# Fitting a minibinder to a DeoR sensor domain protein

The surface we set out to examine ran from a group of strands, across a loop, to the side of a helix, mixing hydrophobic side chains with charged and polar ones. It belonged to our target, a bacterial DeoR C-terminal sensor domain-containing protein, and its partner was a helical minibinder of 74 residues.

The target sequence, possibly one domain of the full protein: MKNIDPKRYNLSSRTILRQIGKNNISIIVDRKSRIIMKDGQRIMKQAQAIHQINSNMKITVLTSAPVCSKTRAFLLEKNIFIKEL

The starting binder: SEEMQELVSAAVEQMLAVPPETFIKAAKNNFPREEAEFIKDYILKNVKDPKKRKKKLEVYKLLMESYKKEEENQ

Here is the predicted structure of the unmutated complex.
């Protein structure tokens, strides 16, 4: 598991990315507040930026926060799995 | 591998949270057919509730049928 400079994907320096495989990147969201639709939309845009550079990248979200069921479904419709740590 | 187990566990945890069609689309985007078999193995090993296990295996069956239909059209 390697830390990835988010600027490689034109993402904010506050974005935490870890590469867990050759074509597998995790977006890390370490916080206590619940992941809601606003967060889901932000995550979708982050995933789109990654896919602009590597369209074959598999993207997973890893979070310490509880995830709203509506937001989980939204991300899954965008082919993004989100896992609670 | 560790990266495969992370992706498979995330998939199995979410299988019943959405309609099967939505899950199948996401799974096919994330797993080649060959790797999707790990989903079945994970369900059999880790899902202890018989009702949830049965429901997840039914969704797995639909996933594999979707792979077969796509291959037949190629």

Every structure and every effect on binding came from computation, and none was measured. In each trial, a script made one mutation in the binder, and the result was compared with the best design so far.

## Trial 1: p.Gln14Asn

We began in the binder's first helix with p.Gln14Asn, and predicted binding improved greatly. The starting design could not be placed reliably on the target. Now Asn14 hydrogen-bonded to the target's Arg72 and the backbone of its Ile82, while resting against Arg72, Leu76 and Phe81. Asparagine carries the same amide as glutamine on a shorter stalk, so the gain probably came from a better-matched reach. The mutation was kept.

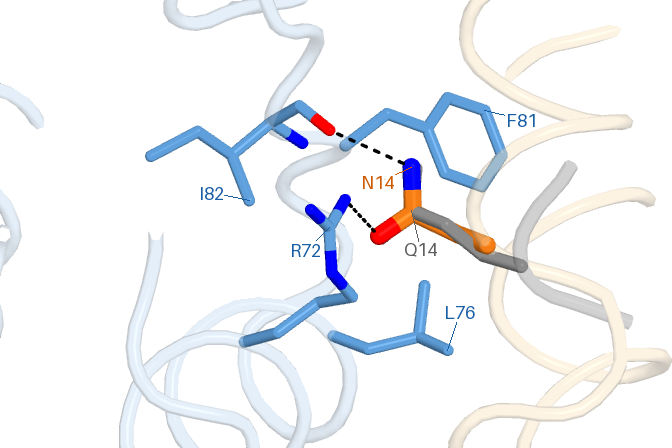
The p.Gln14Asn site, with the old side chain in gray, the new one in orange, and target residues Arg72, Leu76, Phe81 and Ile82 in blue. In every panel, a dashed line is a polar contact in that particular model; the discussion ignores those that don't recur across predictions.

## Trial 2: p.Glu3Ser

Near the start of that helix, p.Glu3Ser was favored by the calculation. Glutamate had lain against the target's Ile20 and Gly21. Serine stayed in touch with Ile20 and added a hydrogen bond to its backbone. A short polar side chain may have suited this strand better than a long charged one, and Ser3 was carried forward with Asn14.

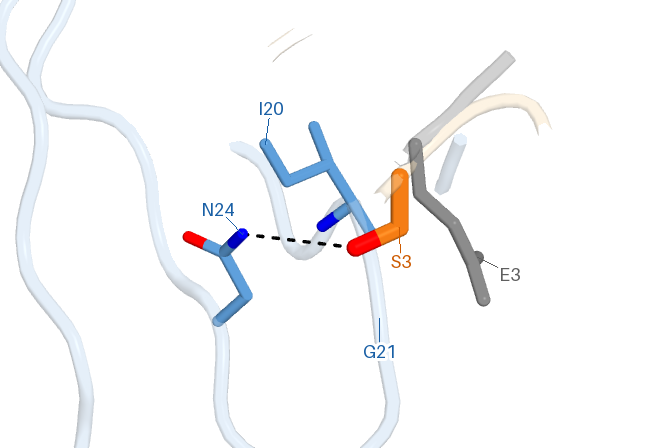
The p.Glu3Ser mutation beside target residues Ile20, Gly21 and Asn24.

## Trial 3: p.Asn14Gln

With the reversal p.Asn14Gln, the modelled interaction got much weaker. Glutamine still reached the target's Ile82 backbone and touched Arg72 and Phe81, but lost the hydrogen bond to Arg72 and the contact with Leu76. Nearby, binder Glu13 let go of target Lys83 and Glu84, and binder Ala17 left Arg72. The extra length apparently disturbed the neighbors too, and Asn14 stayed.

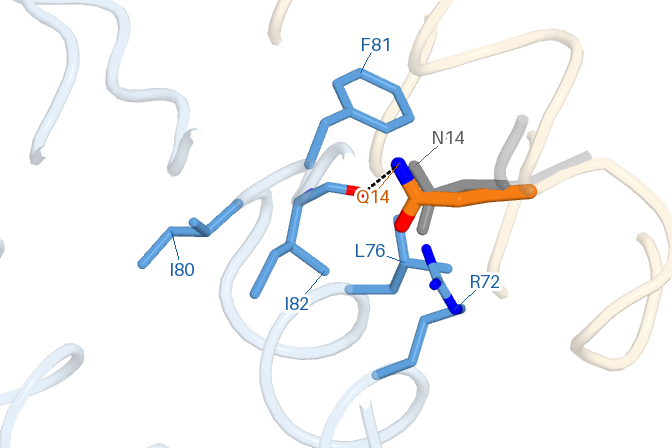
The p.Asn14Gln mutation among target residues Arg72, Leu76, Ile80, Phe81 and Ile82.

## Trial 4: p.Glu2Asp

At the tip of the first helix, p.Glu2Asp left predicted binding essentially unchanged. Glutamate had only grazed the target's Met1, and aspartate grazed its Ile20 instead. The charge was preserved and one marginal contact replaced another, which probably explained the indifference. The binder retained Glu2.

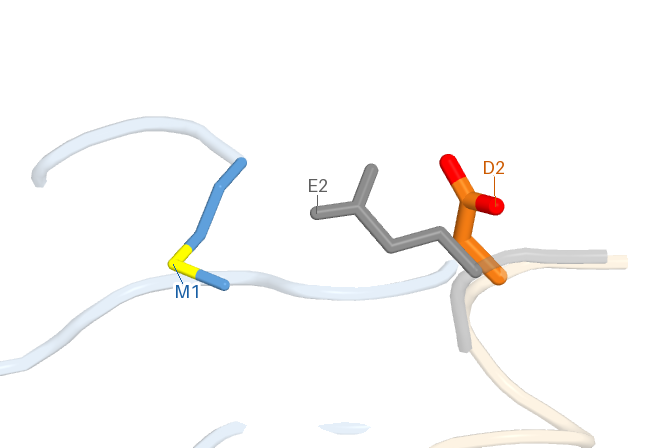
The p.Glu2Asp mutation with target residue Met1.

## Trial 5: p.Ala26Ile

In the binder's second helix, p.Ala26Ile reduced predicted binding. Alanine had touched the target's Phe81, and isoleucine reached Leu76 as well. But binder Asn14 lost Phe81, and the hydrogen bonds from binder Ser3 to target Ile20 and binder Thr22 to target Glu77 disappeared. New contacts formed around target Asn24 and Lys58, suggesting that the added bulk had shifted the whole binder. The mutation was dropped.

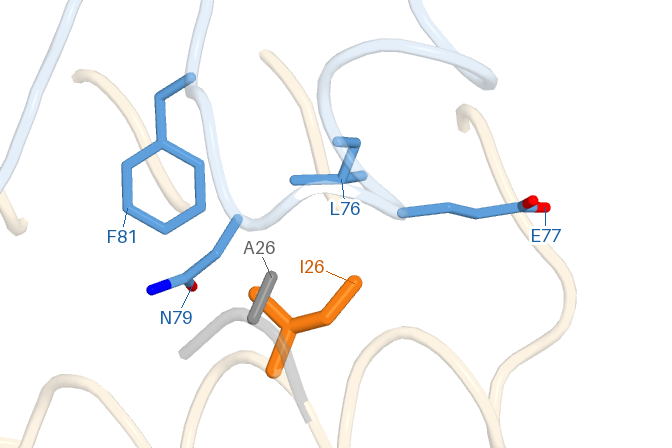
The p.Ala26Ile mutation facing target residues Leu76, Glu77, Asn79 and Phe81.

## Trial 6: p.Leu7Ile

Back in the first helix, p.Leu7Ile was neither favored nor disfavored by the calculation. Leucine had leaned on the target's Phe81, whereas isoleucine met its Ile20 and Asn24. These equally sized hydrophobic residues differ in where they branch, and they seemed to offer packing of similar value. Leu7 remained.

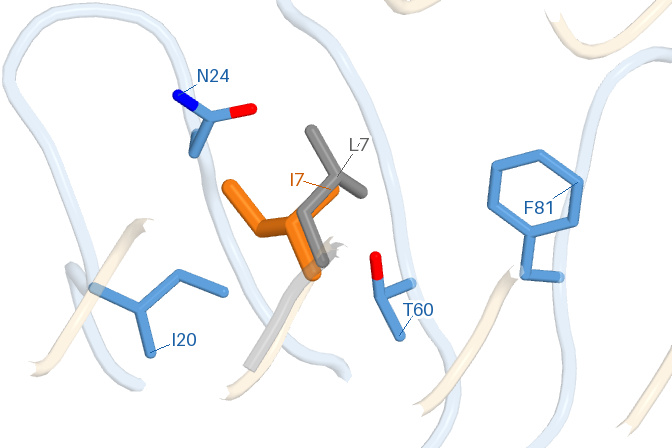
The p.Leu7Ile mutation with target residues Ile20, Asn24, Thr60 and Phe81.

## Trial 7: p.Thr22Ile

After p.Thr22Ile, in the second helix, the modelled interaction was about as strong as before. Threonine had both touched and hydrogen-bonded to the target's Glu77; isoleucine, lacking a hydroxyl, kept only the packing. That bond therefore looked dispensable, perhaps because water could satisfy the glutamate equally well. With nothing gained, Thr22 was retained.

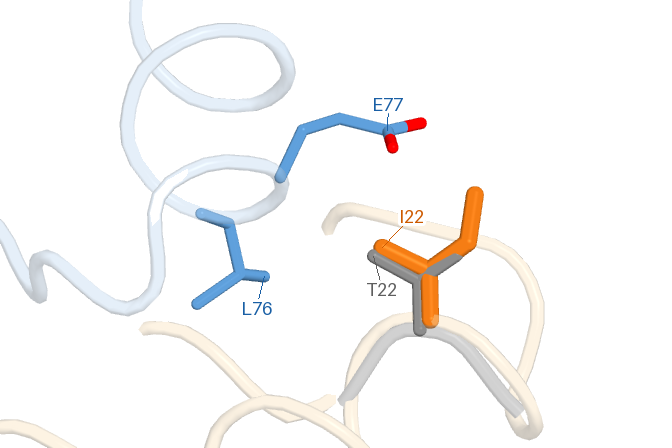
The p.Thr22Ile mutation next to target residues Leu76 and Glu77.

## Trial 8: p.Glu6Trp

Next came p.Glu6Trp in the first helix, which the calculation disfavored. Glutamate had contacted the target's Ile20 and formed a salt bridge with its Lys83. Tryptophan spread across target Met1, Ile20, Leu62 and Lys83, but could not pair charges. Binder Ser3 also lost its bond to the Ile20 backbone, and binder Glu13 its salt bridge with target Arg72. Broader coverage apparently did not repay those polar losses, so Glu6 stayed.

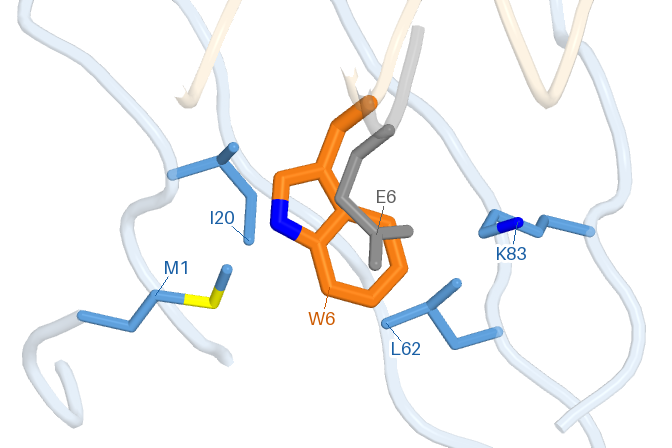
The p.Glu6Trp mutation with target residues Met1, Ile20, Leu62 and Lys83.

## Trial 9: p.Asn14Leu

With p.Asn14Leu, predicted binding was sharply reduced, and the binder no longer had a dependable placement. Leucine is close to asparagine in shape, but its side chain could not supply the hydrogen bonds to the target's Arg72 and Ile82 backbone. This suggested that polarity mattered here as well as length. The mutation was discarded.

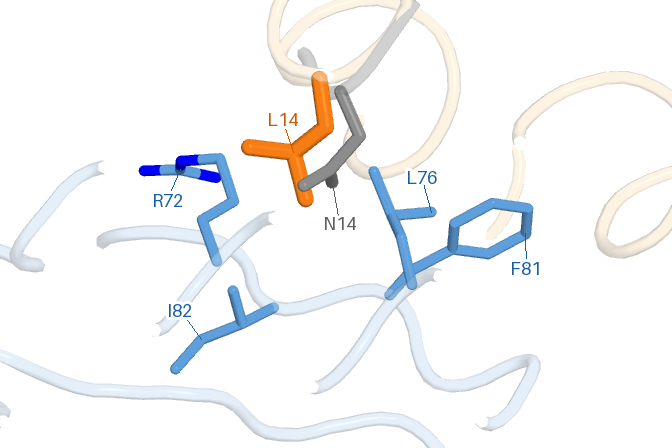
The p.Asn14Leu variant laid onto the earlier design's pose, with target residues Arg72, Leu76, Phe81 and Ile82.

## Trial 10: p.Ala17Lys

In the loop after the first helix, p.Ala17Lys made the modelled interaction stronger. Like alanine, lysine lay against the target's Arg72, but it brought positive charges close together, ordinarily a cost. Elsewhere, binder Val18 gained contact with Arg72, while binder Glu13 lost its salt bridge to that arginine and Asn14 its packing against it. Binder Ser3 exchanged its bond to target Ile20 for one from its own backbone to target Asn24.

These mixed changes did not clearly explain the gain. Lys17 joined Ser3 and Asn14 in the best design so far.

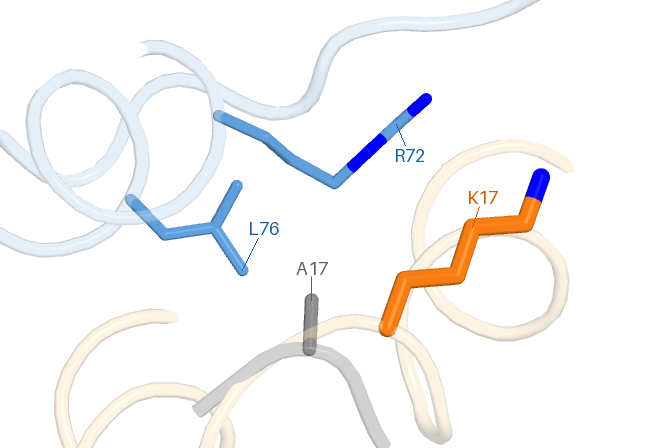
The p.Ala17Lys mutation beside target residues Arg72 and Leu76.

## Trial 11: p.Ala26Ile

On this updated binder, p.Ala26Ile was strongly disfavored by the calculation. Ala26 had by now been nestling against both Leu76 and Phe81 of the target, and with isoleucine no trustworthy arrangement emerged. As before, a bulky branched residue probably lacked room where the second helix approached the target. Alanine stayed.

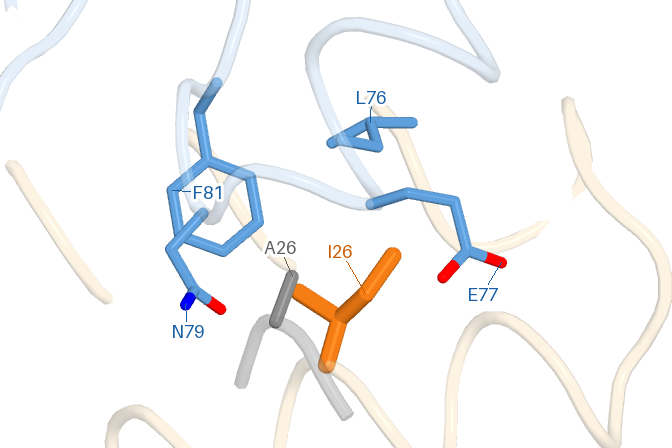
The p.Ala26Ile mutation with target residues Leu76, Glu77, Asn79 and Phe81.

## Trial 12: p.Phe23Asp

One turn earlier in that helix, p.Phe23Asp greatly reduced predicted binding. The binder's phenylalanine had met the target's Phe81, whereas the aspartate variant could not be positioned with confidence. A charge is costly in hydrophobic surroundings, and removing the ring may also have loosened the binder's own fold. Phe23 was retained.

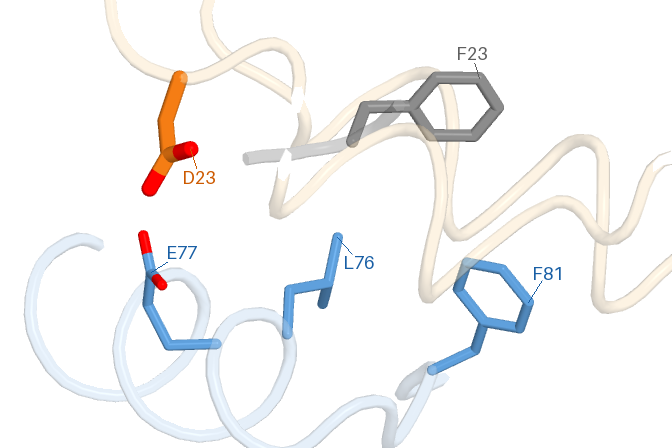
The p.Phe23Asp variant laid onto the earlier design's pose, with target residues Leu76, Glu77 and Phe81.

## Trial 13: p.Asn14Gln

When p.Asn14Gln was repeated with Lys17 present, the modelled interaction got weaker. This time glutamine preserved the hydrogen bonds to the target's Arg72 and Ile82 backbone, but its packing moved from Leu76 to Ile82. Binder Ala10 lost target Phe81, and bonds to target Asn24 and Glu77 disappeared, although binder Glu13 gained contact with target Glu84. The longer amide seemingly found its partners at the expense of the surrounding fit, and it was not kept.

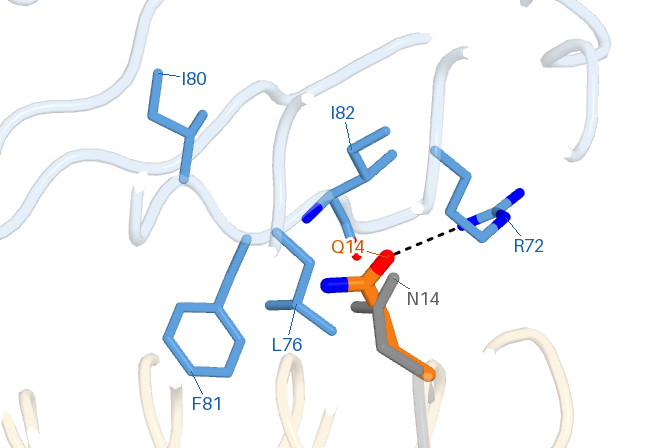
The p.Asn14Gln mutation with target residues Arg72, Leu76, Ile80, Phe81 and Ile82.

## Trial 14: p.Ala26Gly

Removing a methyl group through p.Ala26Gly left predicted binding far lower. Where alanine had sat against the target's Leu76 and Phe81, glycine only brushed those residues and Asn79. Binder Asn14 lost Leu76, and binder Thr22 and Lys25 lost their bonds to target Glu77. Glycine probably left a gap and may have destabilized the helix. Alanine, preferred over both a larger and a smaller residue, remained.

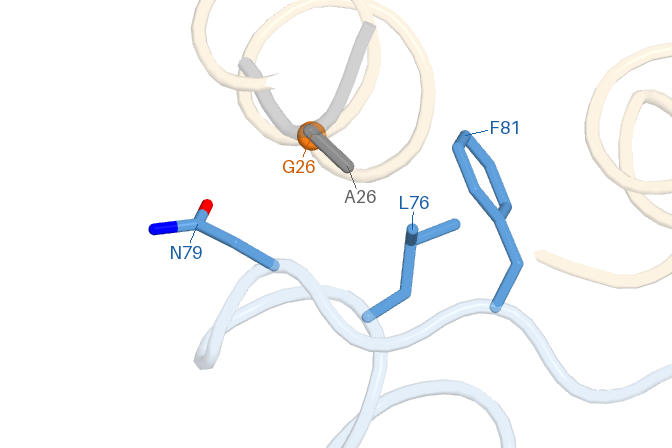
The p.Ala26Gly mutation facing target residues Leu76, Asn79 and Phe81.

## Trial 15: p.Ala10Phe

Midway along the first helix, p.Ala10Phe was disfavored by the calculation. The ring kept alanine's contacts with the target's Phe81 and Lys83 and extended to its Ile20, Thr60 and Leu62. Meanwhile, the binder lost the Glu6 salt bridge to Lys83, the Leu7 contact with Phe81, and the Ser3 backbone bond to target Asn24. Making room for the ring likely displaced the helix, and Ala10 stayed.

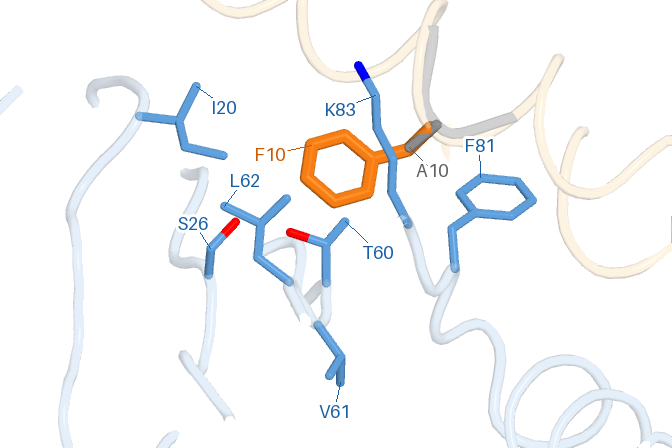
The p.Ala10Phe mutation among target residues including Ile20, Thr60, Leu62, Phe81 and Lys83.

## Trial 16: p.Ala11Val

Next door, p.Ala11Val made the modelled interaction much weaker. Valine touched the target's Phe81 just as alanine had, but binder Leu7 and Ala10 came away from that ring, and binder Asn14 from target Leu76. The branched side chain, also less suited to helices, may have acted as a wedge. It was not carried forward.

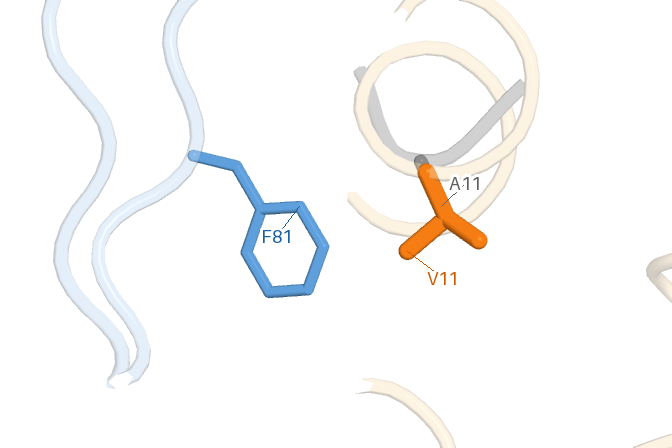
The p.Ala11Val mutation beside target residue Phe81.

## Trial 17: p.Asn14Ile

The mutation p.Asn14Ile was heavily disfavored by the calculation, which yielded no reliable complex. Asparagine had combined packing against the target's Leu76 and Phe81 with hydrogen bonds to its Arg72 and Ile82 backbone. Isoleucine, like leucine, offered only hydrocarbon, presumably leaving those polar partners unsatisfied. Asn14 was retained.

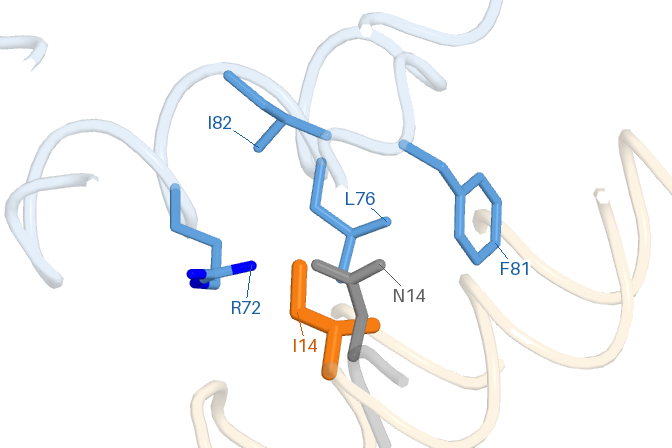
The p.Asn14Ile variant laid onto the earlier design's pose, with target residues Arg72, Leu76, Phe81 and Ile82.

## Trial 18: p.Glu2Ile

At the start of the first helix, p.Glu2Ile reduced predicted binding. Glutamate had by this stage settled against the target's Ile20, whereas isoleucine only skimmed its Met1. Binder Ser3 also lost Ile20, and binder Lys25 its hydrogen bond to target Asn79. Since aspartate had been tolerated, an acidic residue may have helped here, as it often does at a helix's amino end. Glu2 stayed.

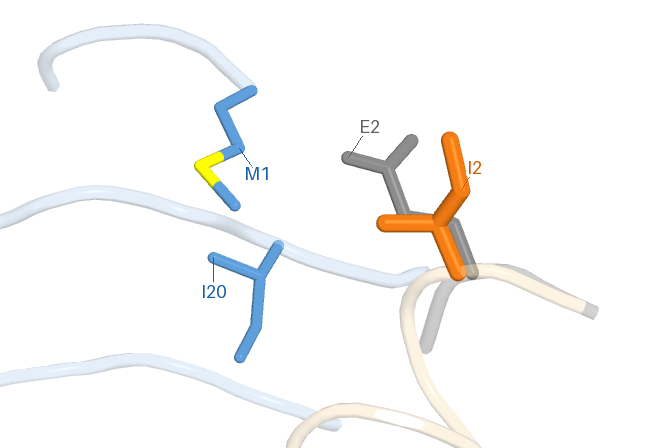
The p.Glu2Ile mutation with target residues Met1 and Ile20.

## The design with p.Glu3Ser, p.Gln14Asn and p.Ala17Lys

The best design overall carried these three mutations. Its predicted binding was far better than that of the starting binder, and its interface was modelled with confidence.

The final sequence: SESMQELVSAAVENMLKVPPETFIKAAKNNFPREEAEFIKDYILKNVKDPKKRKKKLEVYKLLMESYKKEEENQ

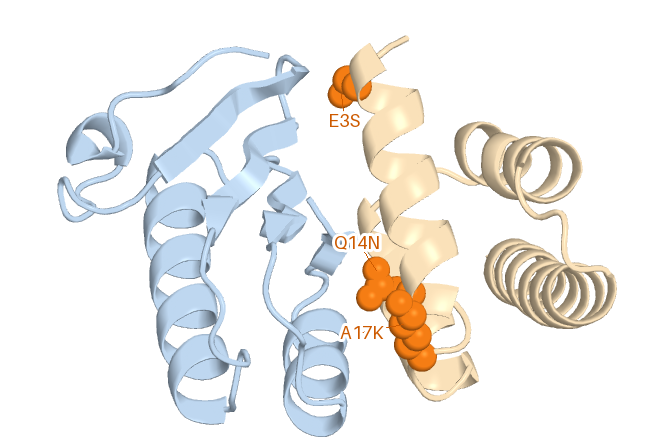
The whole final complex, with the target in pale blue, the binder in pale orange, and the side chains changed from the start as orange spheres.

So what did this target want? The predictions favored a close fit around its Phe81, supplied by binder Leu7, Ala10, Ala11, Asn14, Phe23, Ala26, Asn30 and Phe31. At binder position 14 they favored asparagine, whose short amide linked target Arg72 to the Ile82 backbone. Alanine was preferred at positions 10, 11 and 26, and phenylalanine over aspartate at 23.

Along the target's strands, the calculation favored a small polar Ser3 on the binder near target Ile20 and Asn24, binder Glu6 paired with target Lys83, and an acidic residue at binder position 2. Lysine was preferred to alanine at binder position 17 for unclear reasons, while positions 7 and 22 tolerated isoleucine without benefit.

The predictions argued against a longer or purely hydrophobic side chain at 14, added bulk at those three alanines, glycine at 26, a negative charge at 23, and hydrophobic replacements for the acids at 2 and 6. Several larger side chains touched more of the target and still lowered predicted binding, so each mutation had to be judged together with what its neighbors lost.